# Side-chain choices in a minibinder against a Thermococcus SpoVT/AbrB protein

The target is a predicted transcription regulator of the SpoVT/AbrB family from Thermococcus.

Target sequence: MKETKEPLAKFHARLDKEGRIAIPKTIREALNIEKNDYVEVIVRKIEINPEKSIIKVLKQGYLVARVGAKGLIFLPADLKRDFDLHEKDIIEVLLLGYHKFDELVSEKGKKLLSKVQTSGKWIEVKQDELIPEDKVMKHFTYVFV

Starting binder sequence: ERKFLIEIFGPFAYLKVKDAFITAYNKKDYLEVYIKYKGKIYMLKIPKKKKDEFGEYDVIIKESDLKKAKIVN

Predicted starting complex, target first:
Amino acid sequence: MKETKEPLAKFHARLDKEGRIAIPKTIREALNIEKNDYVEVIVRKIEINPEKSIIKVLKQGYLVARVGAKGLIFLPADLKRDFDLHEKDIIEVLLLGYHKFDELVSEKGKKLLSKVQTSGKWIEVKQDELIPEDKVMKHFTYVFV
Amino acid sequence: ERKFLIEIFGPFAYLKVKDAFITAYNKKDYLEVYIKYKGKIYMLKIPKKKKDEFGEYDVIIKESDLKKAKIVN
């Protein structure tokens, strides 16, 4: 995880009734992320003030999740509880990396798979933001609570 | 033909691939899209189309469309 300094993607999603969020199809196609691959993400509970271009980050968590059908990933139940997340909440997602299923069946991948089998657990992330190159990306002010 | 794809739901989204970095900002009347590609930064203002069933705007930009873009550098 710490070997990736900048996210591969950042997007916003709405939590569904089953505790899932969708990785946009365009991101999955561009990065060749498919069902049964694993993604490393930071999820953020946020509040958006679009008029002032402010994004307030209330909570952050790191997790590794298996990609299901239609790009859906489950958020851990204890993360949802600790973040007080509900259906319709807006979540910011930083895609840090992914691991192809085909690579997981090799000897190197089997070792990686043992590490990713902790999916369903998450780690609290304090006030770090992985930011891409800044010339075109600083249209919003982030406030971390 | 090389294409640049991004979907946007909230205030912005970005996607970094091997050869390009695409950012879209959700403005009131248009999407403001930046593409860093082959040493240049292009900006396009894309009209908002109908949202898809998930409330997202899809952006598809062909490499040929960059000839009409503003170069920010």
């Amino acid at each position: 995880m710490k070997e990736t300094k900048e996210p591969l993607a950042k997007f916003h999603a709405r939590l569904d009734k089953e505790g899932r969020i969708a990785i946009p199809k365009t991101i999955r196609e561009a990065l060749n992320i498919e069902k049964n691959d694993y993604v490393e993400v930071i999820v953020r509970k946020i509040e958006i003030n679009p008029e002032k271009s402010i994004i307030k980050v209330l909570k952050q968590g790191y997790l590794v999740a298996r990609v299901g059908a239609k790009g859906l990933i489950f958020l851990p139940a204890d993360l949802k509880r600790d973040f007080d997340l509900h259906e319709k909440d807006i979540i910011e997602v930083l895609l840090l990396g992914y691991h192809k299923f085909d690579e997981l069946v090799s000897e190197k991948g089997k070792k990686l798979l043992s590490k990713v089998q902790t999916s369903g657990k998450w780690i609290e992330v304090k006030q770090d933001e992985l930011i891409p190159e800044d010339k075109v990306m600083k249209h919003f002010t982030y406030v971390f609570v | 033909e090389r294409k640049f794809l991004i979907e946007i739901f909230g205030p912005f989204a970005y996607l970094k691939v091997k050869d390009a970095f695409i950012t879209a900002y959700n403005k009131k009347d248009y999407l403001e899209v930046y593409i860093k590609y082959k040493g240049k930064i292009y900006m396009l203002k894309i009209p908002k189309k109908k949202k898809d069933e998930f409330g997202e705007y899809d952006v598809i930009i062909k490499e040929s469309d960059l000839k009409k873009a503003k170069i920010v550098n």

All structures and effects on binding described here are computed predictions, not measurements.

## The His12 region and the Ala22/Lys70 patch

The first mutant, p.Phe12Tyr in the binder's second strand, leaves predicted affinity about where it was. Binder Phe12 lies against target Lys10, His12, Ile55, Phe140 and Tyr142, with its backbone hydrogen-bonded to His12. Tyrosine preserves all this and adds hydrogen bonds to target Lys10, Glu92 and Tyr142. These may only repay the cost of taking the hydroxyl out of water. The starting sequence remains the working design.

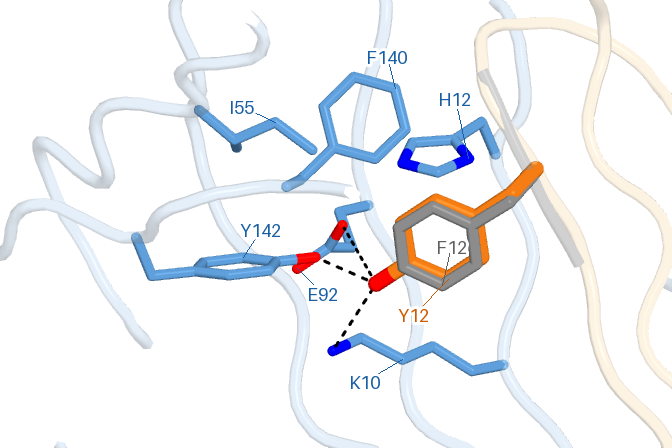
Binder p.Phe12Tyr, with the old side chain in gray, the new one in orange and target residues, including Lys10, Glu92 and Tyr142, in blue. Only one of the repeated predictions is pictured each time, with dashes for its possible hydrogen bonds; the text follows the consensus of the predictions, so the two can differ.

With p.Glu56Tyr, in the sixth strand, predicted affinity is higher. The glutamate only grazes target Pro24, whereas tyrosine rests against it and hydrogen-bonds to the backbone of target Ala22. Aromatic rings stack well on proline, which plausibly contributes. The adjoining binder loop also engages target Lys70, through a salt bridge from Glu53 and packing by Phe54. This mutant becomes the working design.

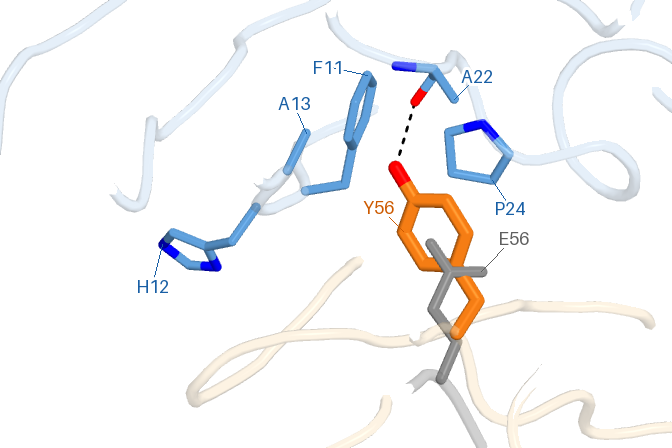
Binder p.Glu56Tyr with target His12, Ala22 and Pro24.

In that loop, p.Glu53Asp comes out behind in the prediction. Aspartate keeps the charge but is a methylene shorter, and both the salt bridge and the packing with target Lys70 disappear. Reach seems to matter here, and new hydrogen bonds elsewhere do not compensate. The binder keeps Glu53.

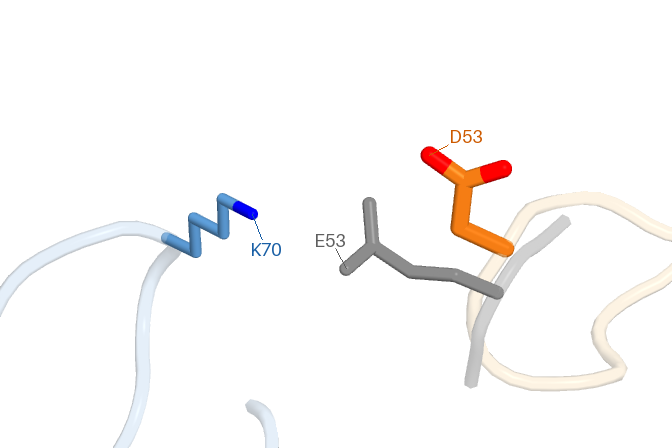
Binder p.Glu53Asp with target Lys70.

The mutation p.Phe9Leu, in the loop after the first strand, comes out ahead in the prediction. Phenylalanine contacts target His12, Ala13, Arg14 and Ile90, and leucine retains all but Ala13. Binder Glu7 also gains a hydrogen bond to target Thr26. A smaller hydrophobic side chain may simply settle into this site more easily. Leu9 joins Tyr56 in the working design.

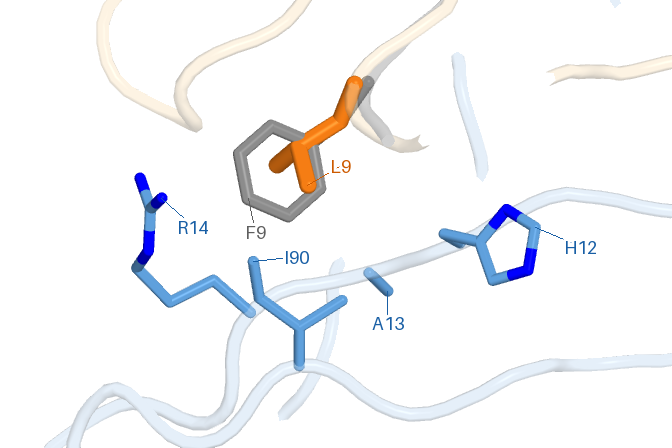
Binder p.Phe9Leu among target His12, Ala13, Arg14 and Ile90.

## The first strand and target Thr26

Predicted affinity is lower for p.Leu5Val. Either side chain touches target Thr26 from the first strand, and no contact is lost elsewhere, so the contacts do not explain the result. The shorter valine might fit less snugly, but that is a guess. The binder retains Leu5.

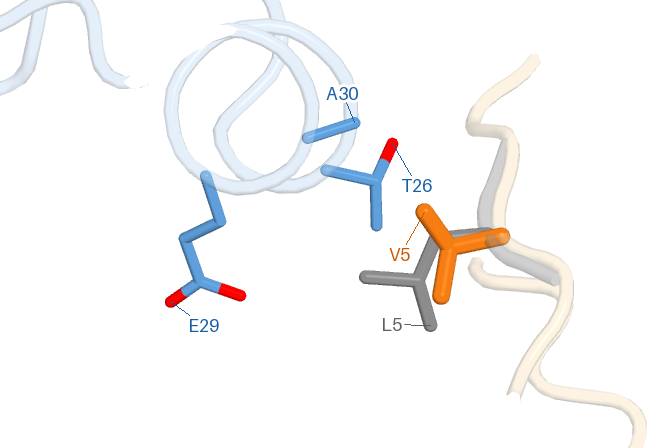
Binder p.Leu5Val near target Thr26, Glu29 and Ala30.

Next door, p.Ile6Thr falls behind the working design in the prediction. Isoleucine merely brushes target Thr26, while the threonine mutant bonds to it through its backbone. However, binder Glu7 loses hydrogen bonds to that same residue, and binder Lys16 stops packing against target Leu8. The smaller, more polar side chain may shift how the strand sits. Ile6 stays.

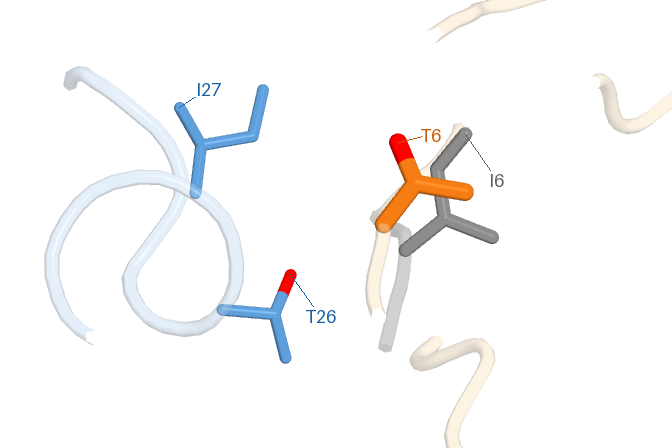
Binder p.Ile6Thr beside target Thr26 and Ile27.

## The loops facing target Leu72 and Ile48

For p.Phe54Val, predicted affinity is much lower. From its loop, the binder's phenylalanine covers target Ala22, Lys70 and Leu72, a largely nonpolar surface if the lysine's hydrocarbon stem is included. Valine leaves this patch and makes only glancing contact with target Arg14. It is probably too short to stand in for the ring, and Phe54 is retained.

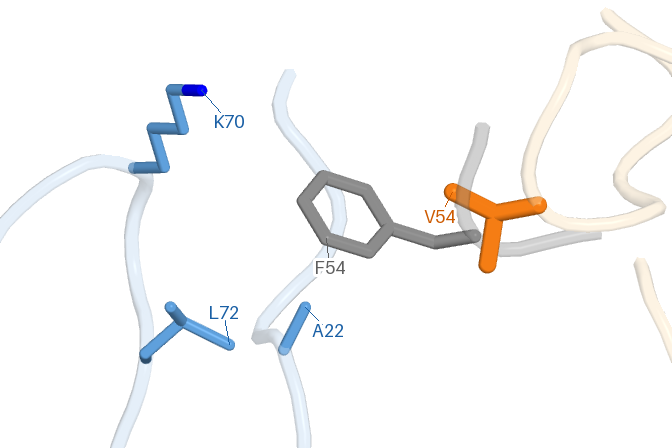
Binder p.Phe54Val with target Ala22, Lys70 and Leu72.

Just before the second strand, p.Pro11Glu comes out far behind in the prediction. Like proline, glutamate lies against target His12, Ile48 and Phe140. The difference is in the main chain: binder residue 11 now hydrogen-bonds to target His12, and binder Phe12 no longer does. Proline is rigid and lacks a backbone NH, so it likely holds the loop in a shape that favors the original bond. It stays in place.

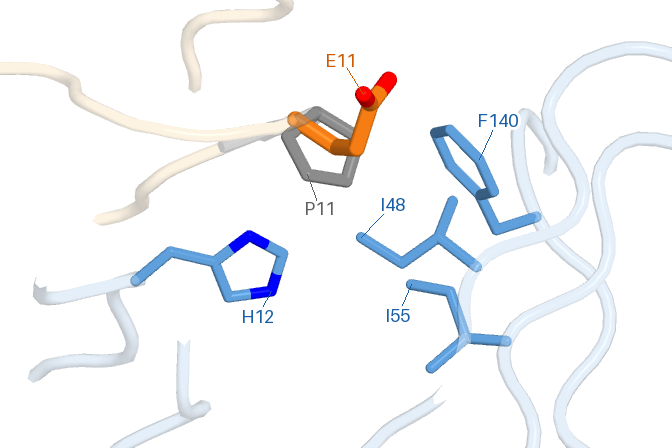
Binder p.Pro11Glu with target His12, Ile48 and Phe140.

## The central strands and adjoining loop

Placing p.Ala13Pro in the second strand gives a much lower predicted affinity. Alanine sits against target Phe11, whereas proline only skims target Lys10, Phe11 and His12. The backbone bond from binder Phe12 to target His12 is lost again. This strand pairs with a target strand, and proline's restricted geometry and missing NH probably distort the pairing. The working design keeps Ala13.

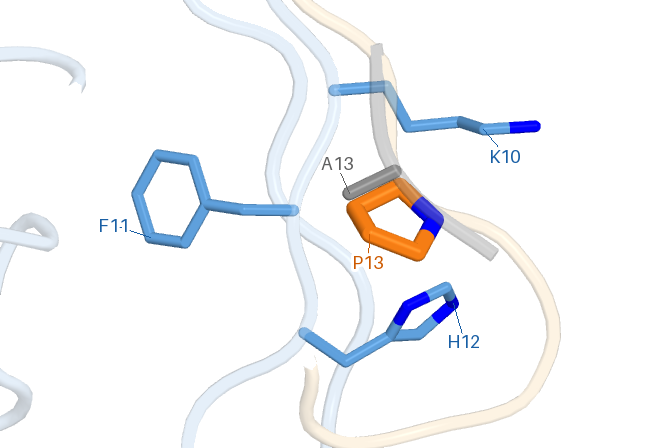
Binder p.Ala13Pro opposite target Lys10, Phe11 and His12.

The third-strand mutant p.Phe21Ile lands far behind in the prediction. Phenylalanine reaches target Asp134 and Val136, but isoleucine finds no lasting partner. In the second strand, binder Ala13 and Leu15 also lose their packing against target Phe11 and Ile27, respectively. That suggests the ring helps position the sheet as a whole. The mutation is not carried forward.

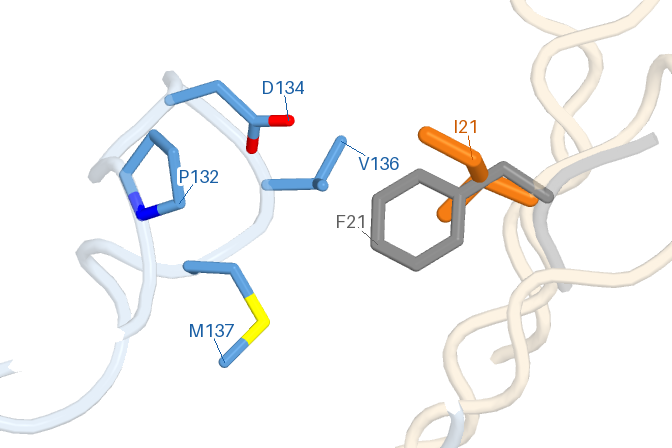
Binder p.Phe21Ile near target Asp134, Val136 and Met137.

Back on the second strand, p.Tyr14Trp is roughly level with the working design in predicted affinity. Tyrosine contacts target Pro7, Ala9, Lys10 and Met137 and pairs backbone to backbone with Lys10. Tryptophan does the same and extends to target Leu8 and Glu133. Meanwhile, binder Lys16 loses its packing with target Leu8, and binder Tyr25 its hydrogen bond to the backbone of target Val136. The gains and losses may cancel, and Tyr14 stays.

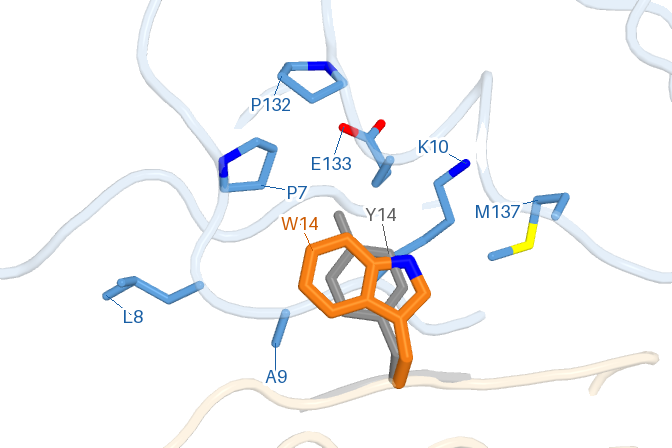
Binder p.Tyr14Trp with target Pro7, Leu8, Ala9, Lys10, Glu133 and Met137.

A charge reversal in the fourth strand, p.Glu32Arg, lowers predicted affinity. Neither residue has a stable contact with the target, so direct interactions offer no explanation. Binder Glu7 loses a hydrogen bond to target Thr26 and binder Phe12 loses contact with target Met137, which could reflect an indirect effect. Glu32 is kept.

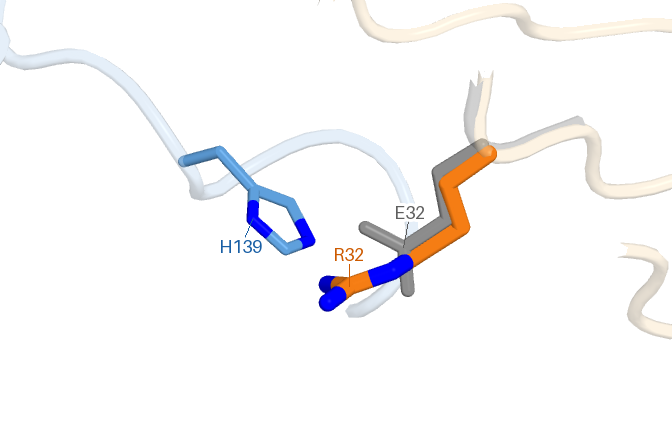
Binder p.Glu32Arg with target His139.

In the loop leading into the second strand, p.Leu9Trp comes out behind in the prediction. Tryptophan keeps leucine's contacts with target His12, Arg14 and Ile90 and adds Ala13, while binder Glu7 gives up a hydrogen bond to target Thr26. This mirrors the earlier arrangement with phenylalanine. Both aromatics trail leucine, suggesting that the site suits moderate bulk, and Leu9 remains.

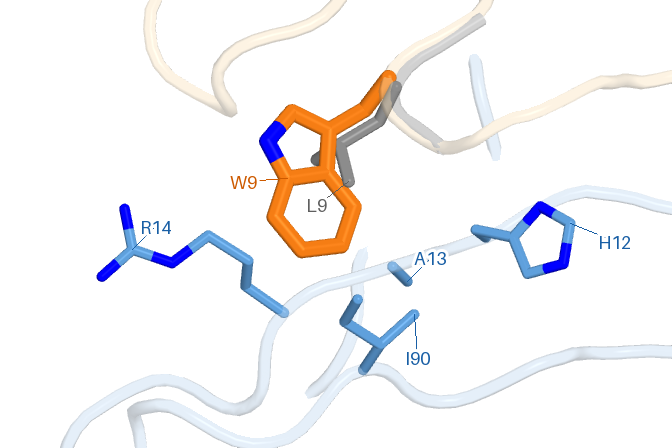
Binder p.Leu9Trp among target His12, Ala13, Arg14 and Ile90.

Predicted affinity is far lower with p.Tyr14Lys. The backbone pairing with target Lys10 survives, but all the packing against target Pro7, Ala9, Lys10 and Met137 goes. Binder Phe21 and Tyr25 also lose interactions with target Val136. Since tryptophan is tolerated here, a broad aromatic face appears to be what this strand position needs. The working design holds on to Tyr14.

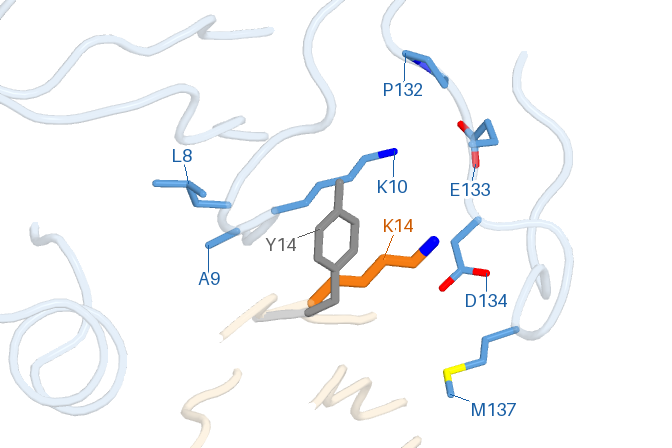
Binder p.Tyr14Lys with target Ala9, Lys10 and Met137.

The mutant p.Phe21Asn finishes behind the working design in the prediction. Asparagine scarcely reaches target Asp134 and loses the ring's contact with Val136. The setback is smaller than with isoleucine, so hydrophobicity alone cannot account for this position. New packing of binder Tyr25 against target Val136 and Phe140 may soften the loss. Both replacements lack the reach of Phe21, which stays.

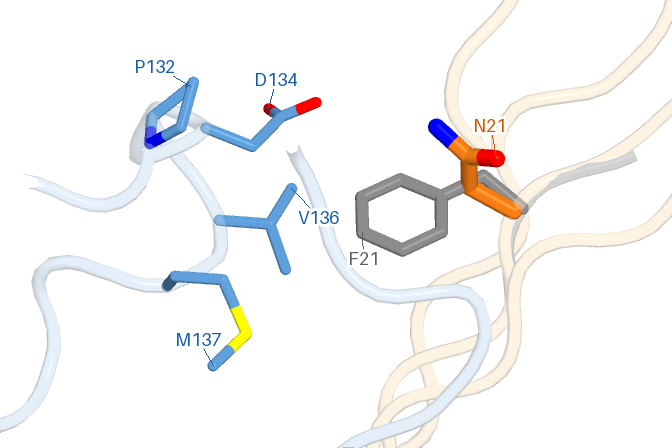
Binder p.Phe21Asn near target Asp134, Val136 and Met137.

With p.Pro11Phe, the binder comes out far behind in the prediction. The ring maintains contact with target His12, Ile48 and Phe140 and even adds Pro50. Yet the backbone bond to target His12 again moves from binder Phe12 to residue 11. An acidic and an aromatic replacement behave alike, which strengthens the inference that proline's backbone is what counts. Pro11 is retained.

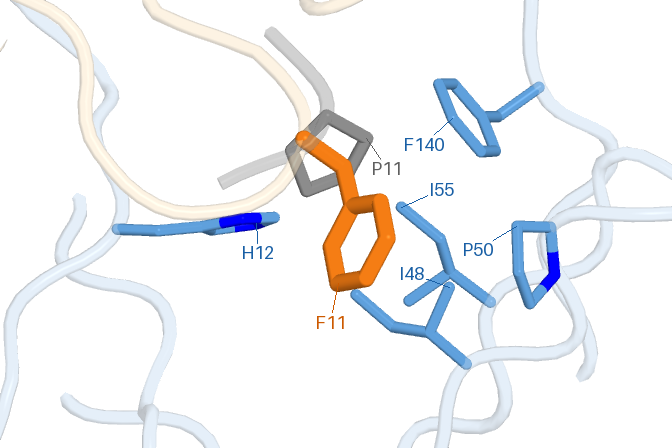
Binder p.Pro11Phe with target His12, Ile48, Pro50 and Phe140.

## The target helix beginning at Lys25

On the first strand, p.Glu7Gly gives a higher predicted affinity. Glutamate lies across target Pro24, Lys25 and Thr26 and hydrogen-bonds to the latter two. Glycine keeps only the bond from its own backbone to Thr26. In exchange, binder Ile6 gains a backbone bond to target Thr26, and binder Leu5 reaches target Glu29 and Ala30. Removing the side chain may let the strand settle closer to the helix. Gly7 enters the working design.

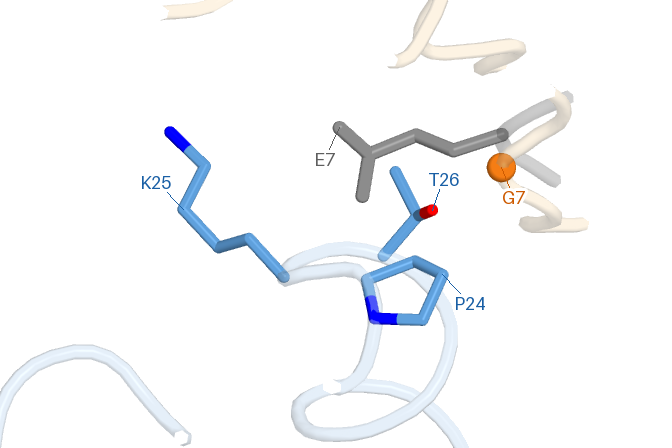
Binder p.Glu7Gly beside target Pro24, Lys25 and Thr26.

## What this target wants from a binder

The best design of the series carries p.Glu7Gly/p.Phe9Leu/p.Glu56Tyr. Its predicted affinity is much higher than that of the starting binder, and its interface is modelled with confidence.

Final binder sequence: ERKFLIGILGPFAYLKVKDAFITAYNKKDYLEVYIKYKGKIYMLKIPKKKKDEFGYYDVIIKESDLKKAKIVN

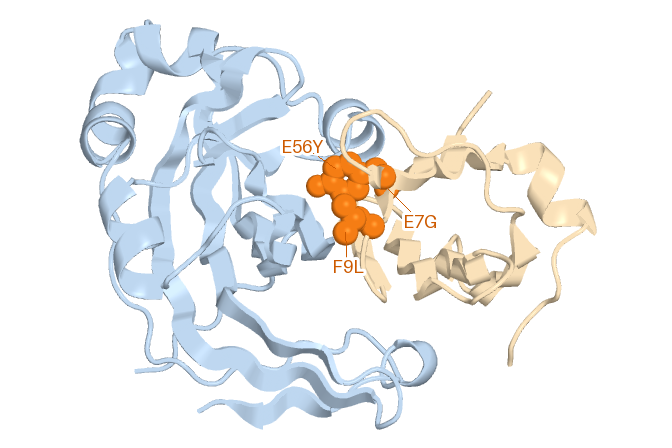
The final complex, with the target in pale blue, the binder in pale orange and the changes p.Glu7Gly/p.Phe9Leu/p.Glu56Tyr as orange spheres.

The predictions favor a binder strand paired along target Leu8 to His12. On the binder, that means proline at 11 to lead into the strand, phenylalanine or tyrosine at 12, a strand-compatible residue such as alanine at 13, and tyrosine or tryptophan at 14.

Around this core, they favor side chains with enough reach: binder Phe21 toward the target segment from Asp134 to Met137, Phe54 over target Ala22, Lys70 and Leu72, Tyr56 against target Pro24, and Glu53 for the salt bridge to target Lys70. Less bulk is preferred at binder positions 7 and 9, where glycine and leucine do best among the residues tried, while position 5 does better with leucine than valine.

The largest predicted losses come from replacing binder Pro11, putting proline at 13, or exchanging the rings at 14, 21 and 54 for lysine, isoleucine and valine, respectively. Threonine at 6, tryptophan at 9, asparagine at 21, arginine at 32 and aspartate at 53 are also disfavored. Extra contacts at a mutated residue are a poor guide on their own, so check what happens to the neighbouring residues and their backbone hydrogen bonds as well.